# Nanobody substitutions at a mixed surface of an ArsR-type domain

The site on this target, an HTH ArsR-type domain-containing protein from unclassified Planctomycetota, intersperses tyrosine, leucine and proline with acidic and basic side chains, across helices, strands and a loop. A binder has to cover the nonpolar patches without leaving nearby charges and backbone groups unpaired. All structures and binding effects described here are computed, not measured.

Target sequence: MRDDEALAWGGLLRAFGHPTRLMILAELLEGTRCVNDMTELLDRPQPNVSQHLMALRKGGLVDFYREGHSRCYYLARPDLVRGLFDLLEQEARRLSETGQTSTRKREASRKVKPSGGPGP

Starting nanobody (VHH), 119 residues: QVKLEESGGGLVQAGRSLRLSCAASEHTSSITLMGWFRQAPGKERESVAVILTRNDSTSYADSVKGRFTISRDNAKKTLYLQMNSLKPEDTAVYYCAALPRDSGGDLSWGQGTQVTVSS

Predicted structure:
């Protein structure tokens, strides 16, 4: 791995690495949100939400458009965010299954694919 | 600047479908994002659906997921909104918008088209 790759990926992972930022990203998977709506949905003060939105934007994960004097955020990399959340959900299921003898696991992939199950 | 013209609005019965179109009337610089927004009487304008022009990634408001589909035809410079299973609460003026790359976040807006859903 090159040093420039490690620096870039480290920065990306740091952008994800905060509970409030994960909550923001989860909301933005549901649609665009203006800052005031975000502060209400998360029950967080606006300066706190705005600082996290700036960190996410610096990490390339969100961007905004303006509506009046408000900034309204959207995911700049929605497939990446969905993919990370799918991976985290899959790992959480595996940990909850650790004490079982069964090797069967629920599908935790973010990708919906026709399963081997027949239509009927 | 991008000039946008919506069409396809009208009066429609609940449960039916409607397709909105938005034509760019002038060729402009690169556009980063296009979208549909709506404003119901007495309410603030809200995002309905957005599409990133780089890879056609889409995002939808919760209230329209599974019913509405945003798409575009780059060759025709046209954005579409397919609205299925319409409900009276979908009644609003629908606006097309585009985000030019160098705009500092400033959207270009169309004039709006009225969609009225009767029960």
């Amino acid at each position: 791995m090159r040093d420039d790759e490690a620096l870039a990926w480290g920065g990306l992972l740091r952008a994800f690495g905060h509970p409030t930022r994960l909550m923001i990203l989860a909301e933005l998977l549901e649609g665009t949100r203006c800052v005031n709506d975000m502060t209400e949905l998360l029950d967080r003060p606006q300066p706190n939400v705005s600082q996290h939105l700036m960190a996410l934007r610096k990490g390339g994960l969100v961007d905004f458009y303006r509506e009046g004097h408000s900034r309204c955020y959207y995911l700049a990399r929605p497939d990446l965010v969905r993919g990370l959340f799918d991976l985290l959900e899959q790992e959480a299921r595996r940990l909850s299954e650790t004490g079982q003898t069964s090797t069967r696991k629920r599908e935790a992939s973010r990708k919906v694919k026709p399963s081997g199950g027949p239509g009927p | 600047q991008v000039k946008l013209e919506e069409s396809g609005g009208g009066l429609v019965q609940a449960g039916r479908s409607l397709r909105l179109s938005c034509a760019a009337s002038e060729h402009t610089s690169s556009i980063t994002l296009m979208g549909w927004f709506r404003q119901a009487p007495g309410k603030e304008r809200e995002s309905v659906a957005v599409i990133l022009t780089r890879n056609d990634s889409t995002s939808y408001a919760d209230s329209v997921k599974g019913r509405f589909t945003i798409s575009r035809d780059n060759a025709k410079k046209t954005l579409y909104l397919q609205m299925n299973s319409l409900k009276p609460e979908d009644t609003a003026v629908y606006y097309c918008a585009a985000l030019p790359r160098d705009s500092g976040g400033d959207l270009s807006w169309g004039q709006g088209t009225q969609v009225t859903v009767s029960s």

Numbering is sequential along each chain and follows no antibody scheme. Every substitution is in the binder, and each mutant is built on and compared with the incumbent, the best design so far.

## Glycine 104 to isoleucine and glycine 105 to tyrosine

Both CDR3 glycines hydrogen-bond through their backbones to target Arg66, Gly105 pairing with its main chain. With both replaced, predicted affinity is lower, and the starting design stays. The mutant has no reliably modelled placement on the target. Bulky side chains may obstruct the close backbone approach, though the two effects cannot be separated.

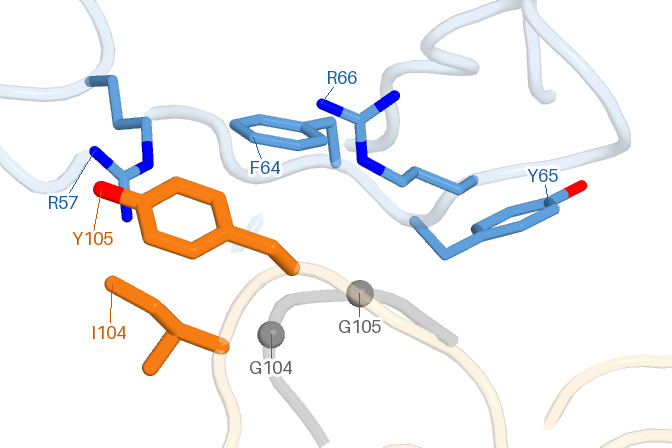
Glycine 104 to isoleucine and glycine 105 to tyrosine near target Arg57, Phe64, Tyr65 and Arg66, with old side chains gray, new ones orange and target residues blue. Each close-up shows one of several predicted models, with close polar atoms joined by dashes; some don't hold up in repeat predictions, and the text doesn't count them.

## Leucine 107 to glutamine

Leu107 in CDR3 rests against target Tyr65. The glutamine mutant is expected to be a weaker binder and is dropped. Its docking is uncertain, plausibly because a polar amide is a poor substitute for a nonpolar surface against the ring.

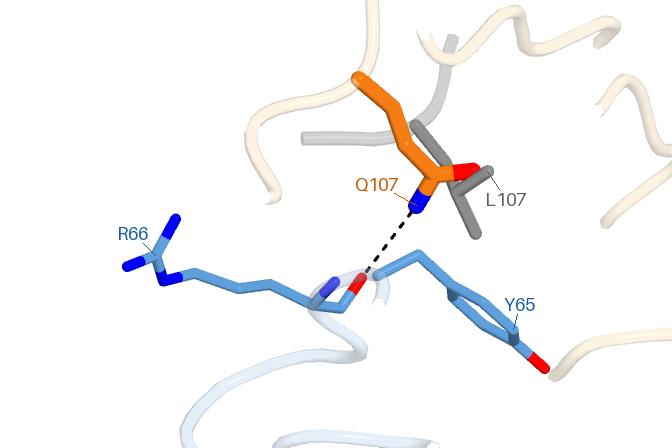
Leucine 107 to glutamine, with target Tyr65 and Arg66.

## Aspartate 106 to phenylalanine

Asp106 in CDR3 only grazes target Arg66. Computed binding goes down with phenylalanine, so aspartate stays. No dependable binding geometry emerges, and the slight original contact does not explain the loss.

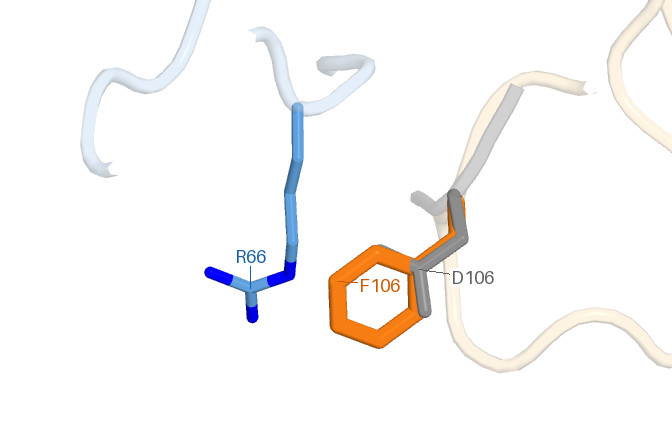
Aspartate 106 to phenylalanine, overlaid on the earlier design's pose beside target Arg66.

## Proline 100 to leucine

Pro100 in CDR3 makes no persistent contact with the target. The substitution is predicted to be harmless but brings no gain and is not kept. Leucine also stays clear of the target, which probably accounts for the indifference.

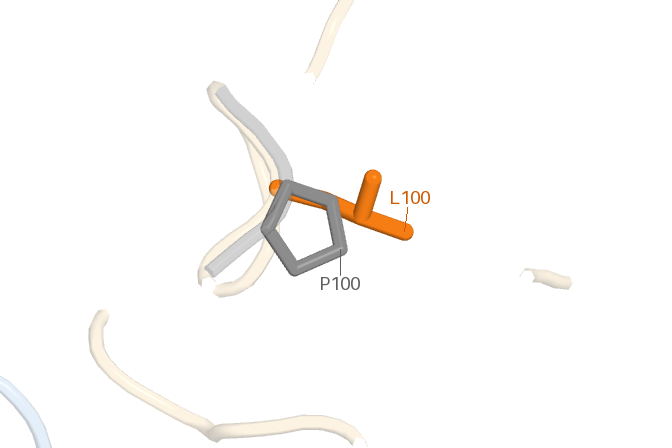
Proline 100 to leucine, with no target residue near enough to draw.

## Leucine 33 to tyrosine

Leu33 in CDR1 lies against target Tyr74. Tyrosine is predicted to be harmful and is discarded. The complex can no longer be modelled with confidence, which suggests that the larger, rigid ring fits poorly where leucine sits.

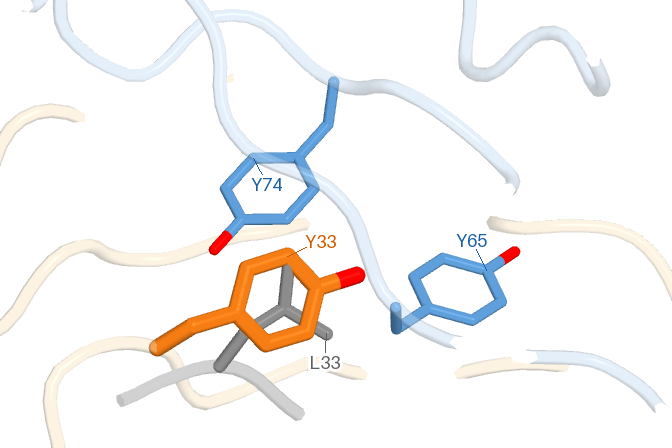
Leucine 33 to tyrosine, with target Tyr65 and Tyr74.

## Leucine 107 to methionine

Leu107 covers part of target Tyr65. With methionine, predicted affinity is higher, and this mutant becomes the incumbent. Met107 keeps the ring contact. Elsewhere, binder Ser47 gains a hydrogen bond to the backbone of target Thr32 and binder Asp62 meets target Glu30, although binder Arg54 now approaches the like-charged target Arg77. Methionine is flexible like glutamine but nonpolar, so it may adapt to the ring while preserving hydrophobic contact.

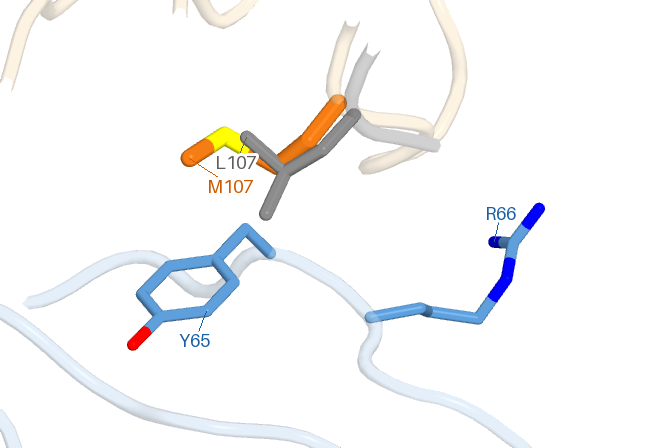
Leucine 107 to methionine, with target Tyr65 and Arg66.

## Leucine 52 to asparagine and aspartate 106 to tyrosine

Leu52 in CDR2 contacts target Tyr74, Ala76 and Pro78, while Asp106 skims target Arg66. Together the substitutions lower computed binding, and neither is adopted. The mutant's position on the target is unresolved. A small amide on a largely nonpolar patch is a plausible cause, but this pair does not isolate it.

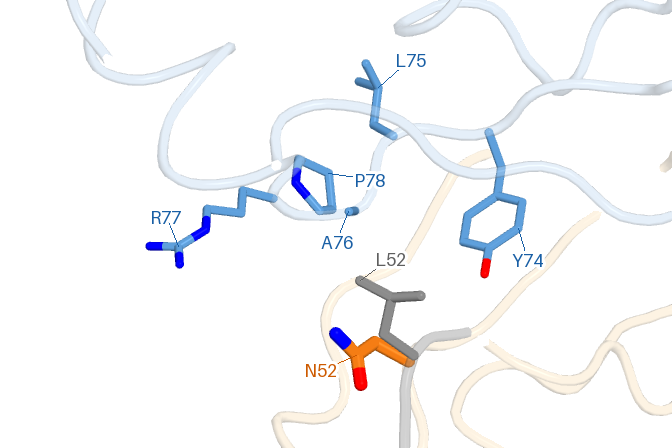
Leucine 52 to asparagine, overlaid on the earlier design's pose near target Tyr74, Leu75, Ala76, Arg77 and Pro78.

## Leucine 33 to isoleucine

Leu33 sits on target Tyr74. Its isomer is expected to give a weaker binder, so leucine remains. Ile33 still touches Tyr74, but the nanobody shifts. Binder Arg45 loses its salt bridge to target Glu67, and binder Ser47 leaves target Thr32 for a backbone hydrogen bond with Glu67. Binder Asn55 and Ser59 pick up target Pro78 and Gly31, respectively. Since tyrosine also fares worse, this position seems to need leucine's particular shape.

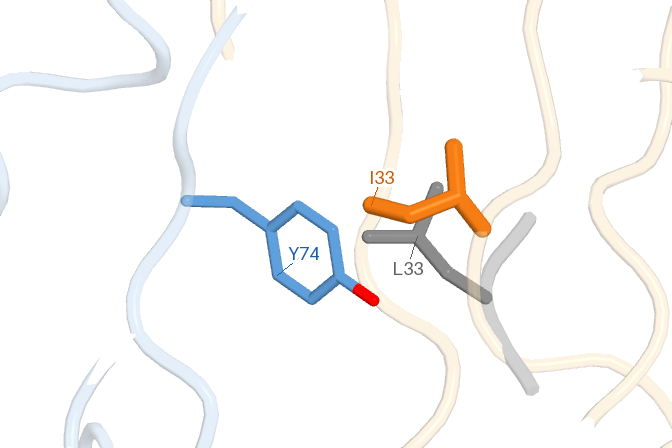
Leucine 33 to isoleucine, with target Tyr74.

## Valine 50 to alanine

Val50 in CDR2 presses against target Thr32. Predicted affinity is far lower with alanine, and the incumbent stands. No trustworthy arrangement of the complex is found. Trimming the side chain may leave a gap against the target loop or weaken support within the nanobody.

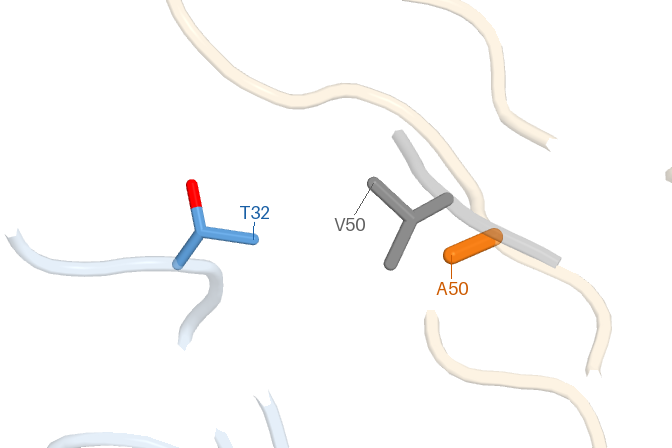
Valine 50 to alanine, with target Thr32.

## Serine 57 to asparagine

Ser57 in CDR2 touches target Pro78 and hydrogen-bonds to target Asp79. Asparagine is predicted to be harmful and is not retained. It keeps the proline contact but loses the hydrogen bond, probably because the longer amide cannot place a donor where the hydroxyl does.

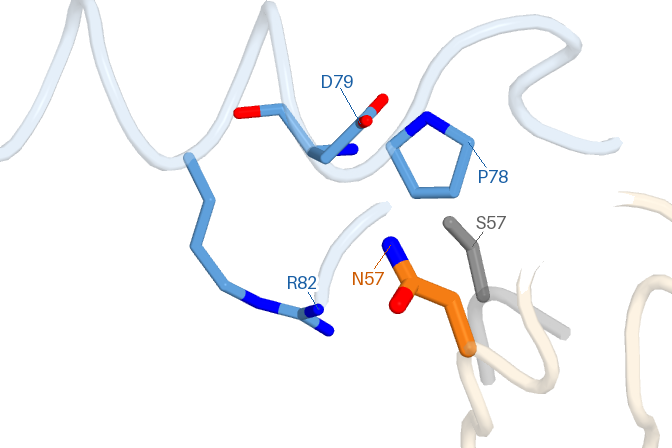
Serine 57 to asparagine, with target Pro78, Asp79 and Arg82.

## Aspartate 106 to glutamate

Asp106 has only marginal contact with target Arg66. Computed binding goes down with glutamate, leaving the incumbent in place. The mutant's docking is unreliable. The charge is unchanged, and the contacts offer no explanation.

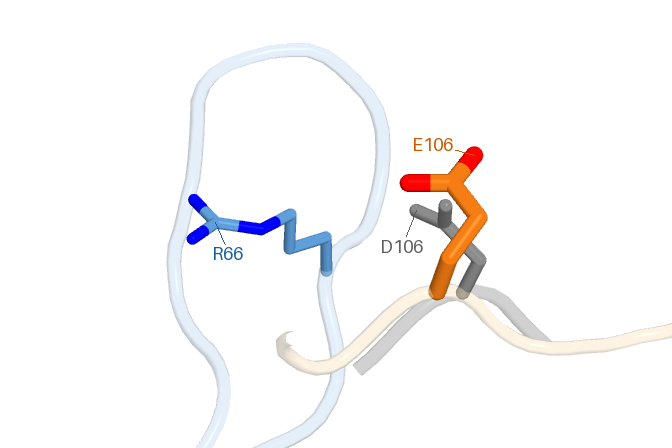
Aspartate 106 to glutamate, with target Arg66.

## Glycine 105 to phenylalanine

Gly105 forms a main-chain hydrogen bond with the backbone of target Arg66. The mutant is expected to be a much weaker binder and is rejected. As with tyrosine here, no well-defined complex results. This single substitution supports the inference that pairing with the target strand needs glycine's small size or backbone freedom.

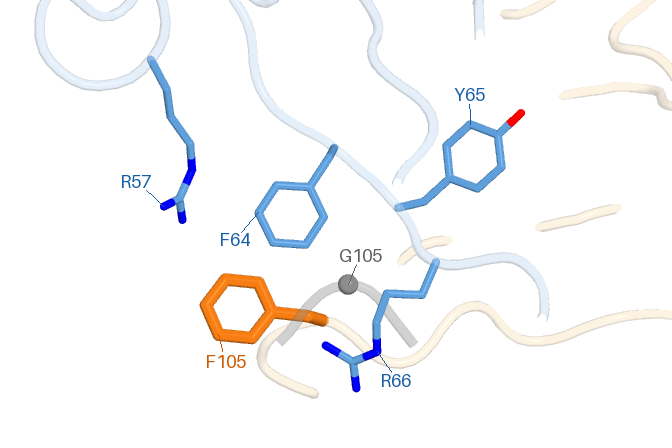
Glycine 105 to phenylalanine, overlaid on the earlier design's pose near target Arg57, Phe64, Tyr65 and Arg66.

## Aspartate 106 to tyrosine and methionine 107 to leucine

Asp106 brushes target Arg66, and Met107 lies on target Tyr65. Predicted affinity is about the same, so the incumbent is retained. Tyr106 lies against Arg66, and Leu107 holds the Tyr65 contact. Binder Asn55 gains a hydrogen bond to target Asp79, while binder Ser47 loses target Thr32 and binder Leu52 loses target Ala76. The new arginine contact may offset the return to leucine, so aromatic residues are not simply excluded from position 106.

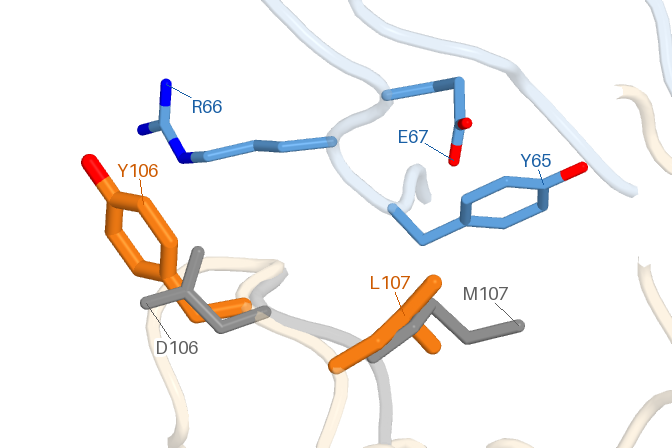
Aspartate 106 to tyrosine and methionine 107 to leucine, with target Tyr65, Arg66 and Glu67.

## Leucine 52 to tyrosine

Leu52 spans target Tyr74, Ala76 and Pro78. Computed binding goes up with tyrosine, which joins Met107 in the new incumbent. Tyr52 contacts target Leu75 and Pro78 and hydrogen-bonds to the Leu75 backbone. Binder Thr32 now reaches target Tyr74, binder Asn55 hydrogen-bonds to target Asp79, and binder Ser59 does so to the backbone of target Leu29. Binder Arg54 is no longer close to target Arg77. Tyrosine probably suits this patch because its ring covers nonpolar surface while its hydroxyl can satisfy a backbone group.

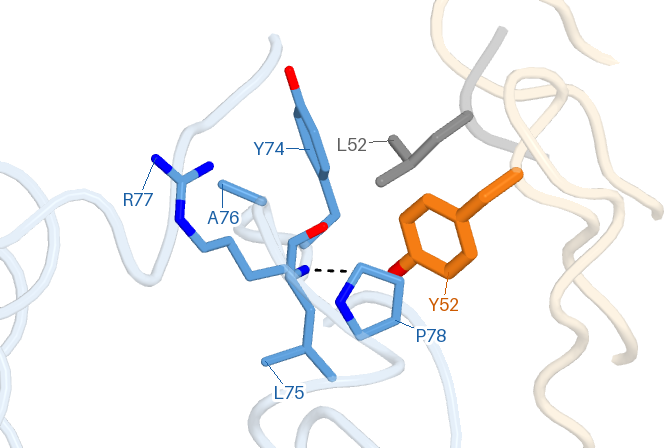
Leucine 52 to tyrosine, with target Tyr74, Leu75, Ala76, Arg77 and Pro78.

## Threonine 58 to isoleucine

Thr58 in CDR2 uses its backbone to hydrogen-bond to target Arg82. Isoleucine leaves predicted affinity essentially unchanged and is not carried forward. The bond persists, as suits an interaction that needs no side chain. Binder Asp106 gains a salt bridge to target Arg66, but binder Tyr52 loses its hydrogen bond and binder Arg54 again nears target Arg77. These changes may cancel.

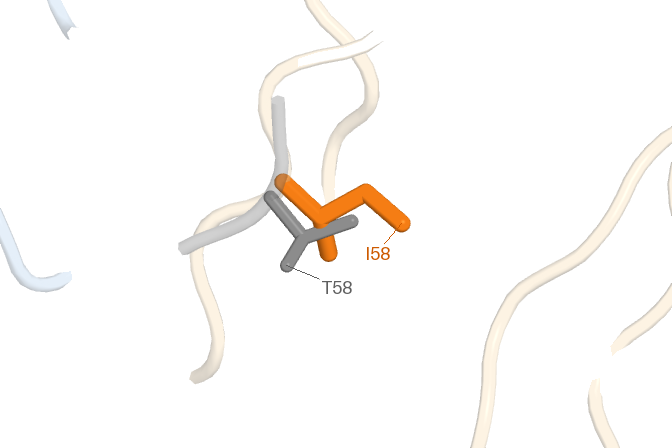
Threonine 58 to isoleucine, with no target residue within drawing range.

## Serine 59 to glycine

Ser59 in CDR2 hydrogen-bonds to the backbone of target Leu29 and contacts target Glu30. Glycine is predicted to be helpful and enters the incumbent. Gly59 only skims target Leu29, Glu30 and Arg82, while binder Val50 gains contact with target Gly31. Removing the side chain may let the target loop settle closer, outweighing the lost hydrogen bond.

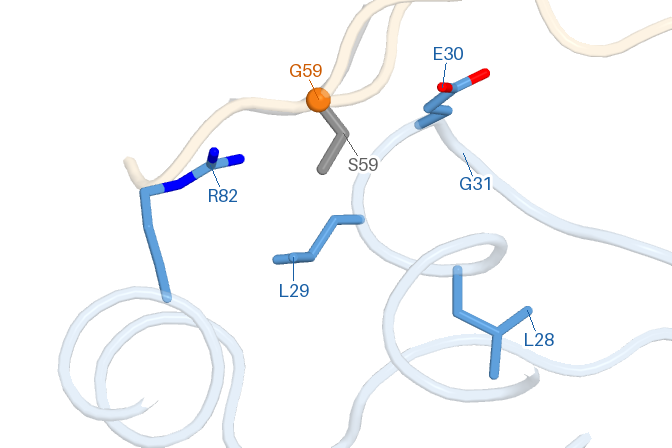
Serine 59 to glycine, with target Leu28, Leu29, Glu30, Gly31 and Arg82.

## Arginine 54 to glutamate and aspartate 106 to glutamate

Arg54 in CDR2 has no lasting target contact in the incumbent, and Asp106 is at the fringe of target Arg66. The double mutant is expected to be a stronger binder, and both substitutions are carried forward. Glu54 makes no stable contact and Glu106 still only grazes Arg66, so contacts do not explain the gain. Charge reversal might relieve the occasional repulsion from target Arg77. However, Glu54 is never tested alone, and Glu106 alone is unfavorable in an earlier background, so neither can take the credit.

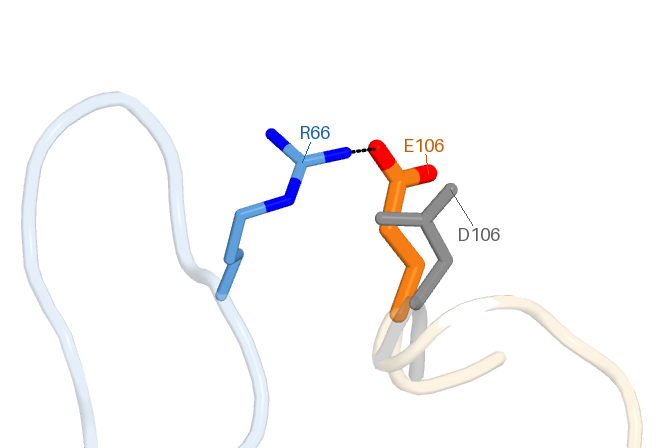
Aspartate 106 to glutamate, with target Arg66.

## Tyrosine 52 to methionine

In the incumbent, Tyr52 contacts target Tyr74, Leu75 and Pro78 and hydrogen-bonds to the Leu75 backbone. Computed binding goes down sharply with methionine, so tyrosine stays. Met52 retains only Pro78. Binder Thr32 loses target Tyr74 and binder Asp62 loses its backbone hydrogen bond to target Glu30, although binder Phe37 gains target Tyr65. A flexible nonpolar chain apparently cannot replace the ring and hydroxyl.

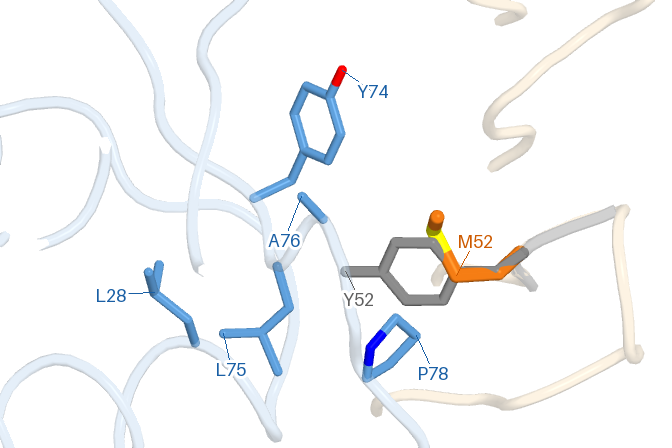
Tyrosine 52 to methionine, with target Leu28, Tyr74, Leu75, Ala76 and Pro78.

## Tyrosine 52 to leucine and serine 57 to asparagine

Tyr52 covers target Tyr74, Leu75 and Pro78, and Ser57 adjoins Pro78; they hydrogen-bond to the Leu75 backbone and to target Asp79, respectively. Predicted affinity is much lower, and the incumbent holds. Leu52 returns to target Tyr74, Ala76 and Pro78, Asn57 touches Pro78 and Asp79, and both hydrogen bonds disappear. Binder Ser47 and Val50 also lose target Gly31, and gains by binder Phe37, Ser47 and Asp62 do not appear to compensate. Each new residue is the poorer choice in an earlier single comparison, so both probably contribute.

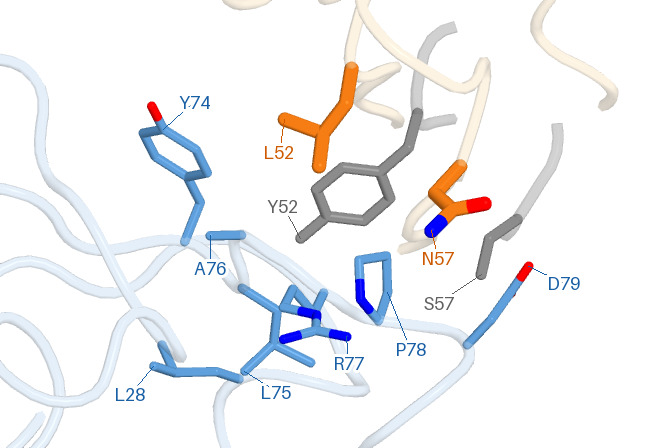
Tyrosine 52 to leucine and serine 57 to asparagine, with target Leu28, Tyr74, Leu75, Ala76, Arg77, Pro78 and Asp79.

## The resulting design

The best design carries Tyr52, Glu54, Gly59, Glu106 and Met107. Its predicted affinity is far higher than that of the starting nanobody, and its interface is modelled with confidence.

Final sequence: QVKLEESGGGLVQAGRSLRLSCAASEHTSSITLMGWFRQAPGKERESVAVIYTENDSTGYADSVKGRFTISRDNAKKTLYLQMNSLKPEDTAVYYCAALPRDSGGEMSWGQGTQVTVSS

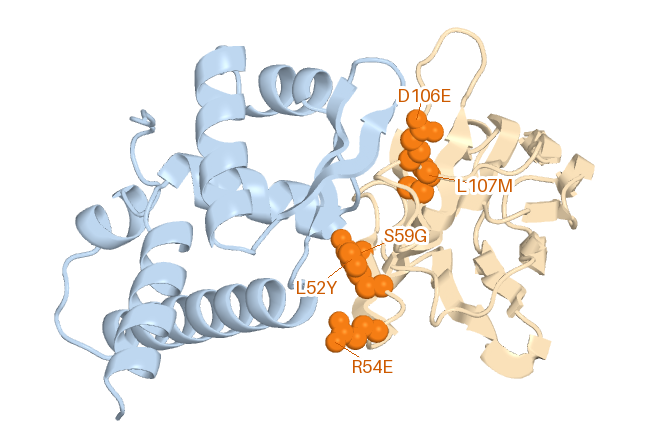
The whole final complex, with the target pale blue, the binder pale orange and side chains that differ from the start as orange spheres.

## What the target wants from a binder

The predictions favor well-fitted nonpolar cover for the target's tyrosines. Binder Leu33, Thr32 and Tyr52 meet target Tyr74, binder Met107 meets target Tyr65, and binder Leu99 touches both. Leucine is preferred at 33, and methionine at 107. Beside target Leu75 and Pro78, position 52 does best with tyrosine, which combines a ring with a hydrogen bond to the backbone.

Small residues are favored where the chains come close: Gly105 against the backbone of target Arg66, Gly59 near target Leu29 and Glu30, and Ser57 bonding to target Asp79. Binder Val50, however, appears to need its bulk beside the target loop. The framework also contributes, with binder Arg45 pairing with target Glu67, Ser47 with the backbone of target Thr32, and Ala61 and Asp62 with target Glu30 through their main chains.

The predictions argue against aromatic bulk at binder position 105, glutamine at 107, tyrosine or isoleucine at 33, alanine at 50, asparagine at 57 and giving up tyrosine at 52. Positions 58 and 100 tolerate the substitutions tried, whereas the glutamates at 54 and 106 are supported only as a pair.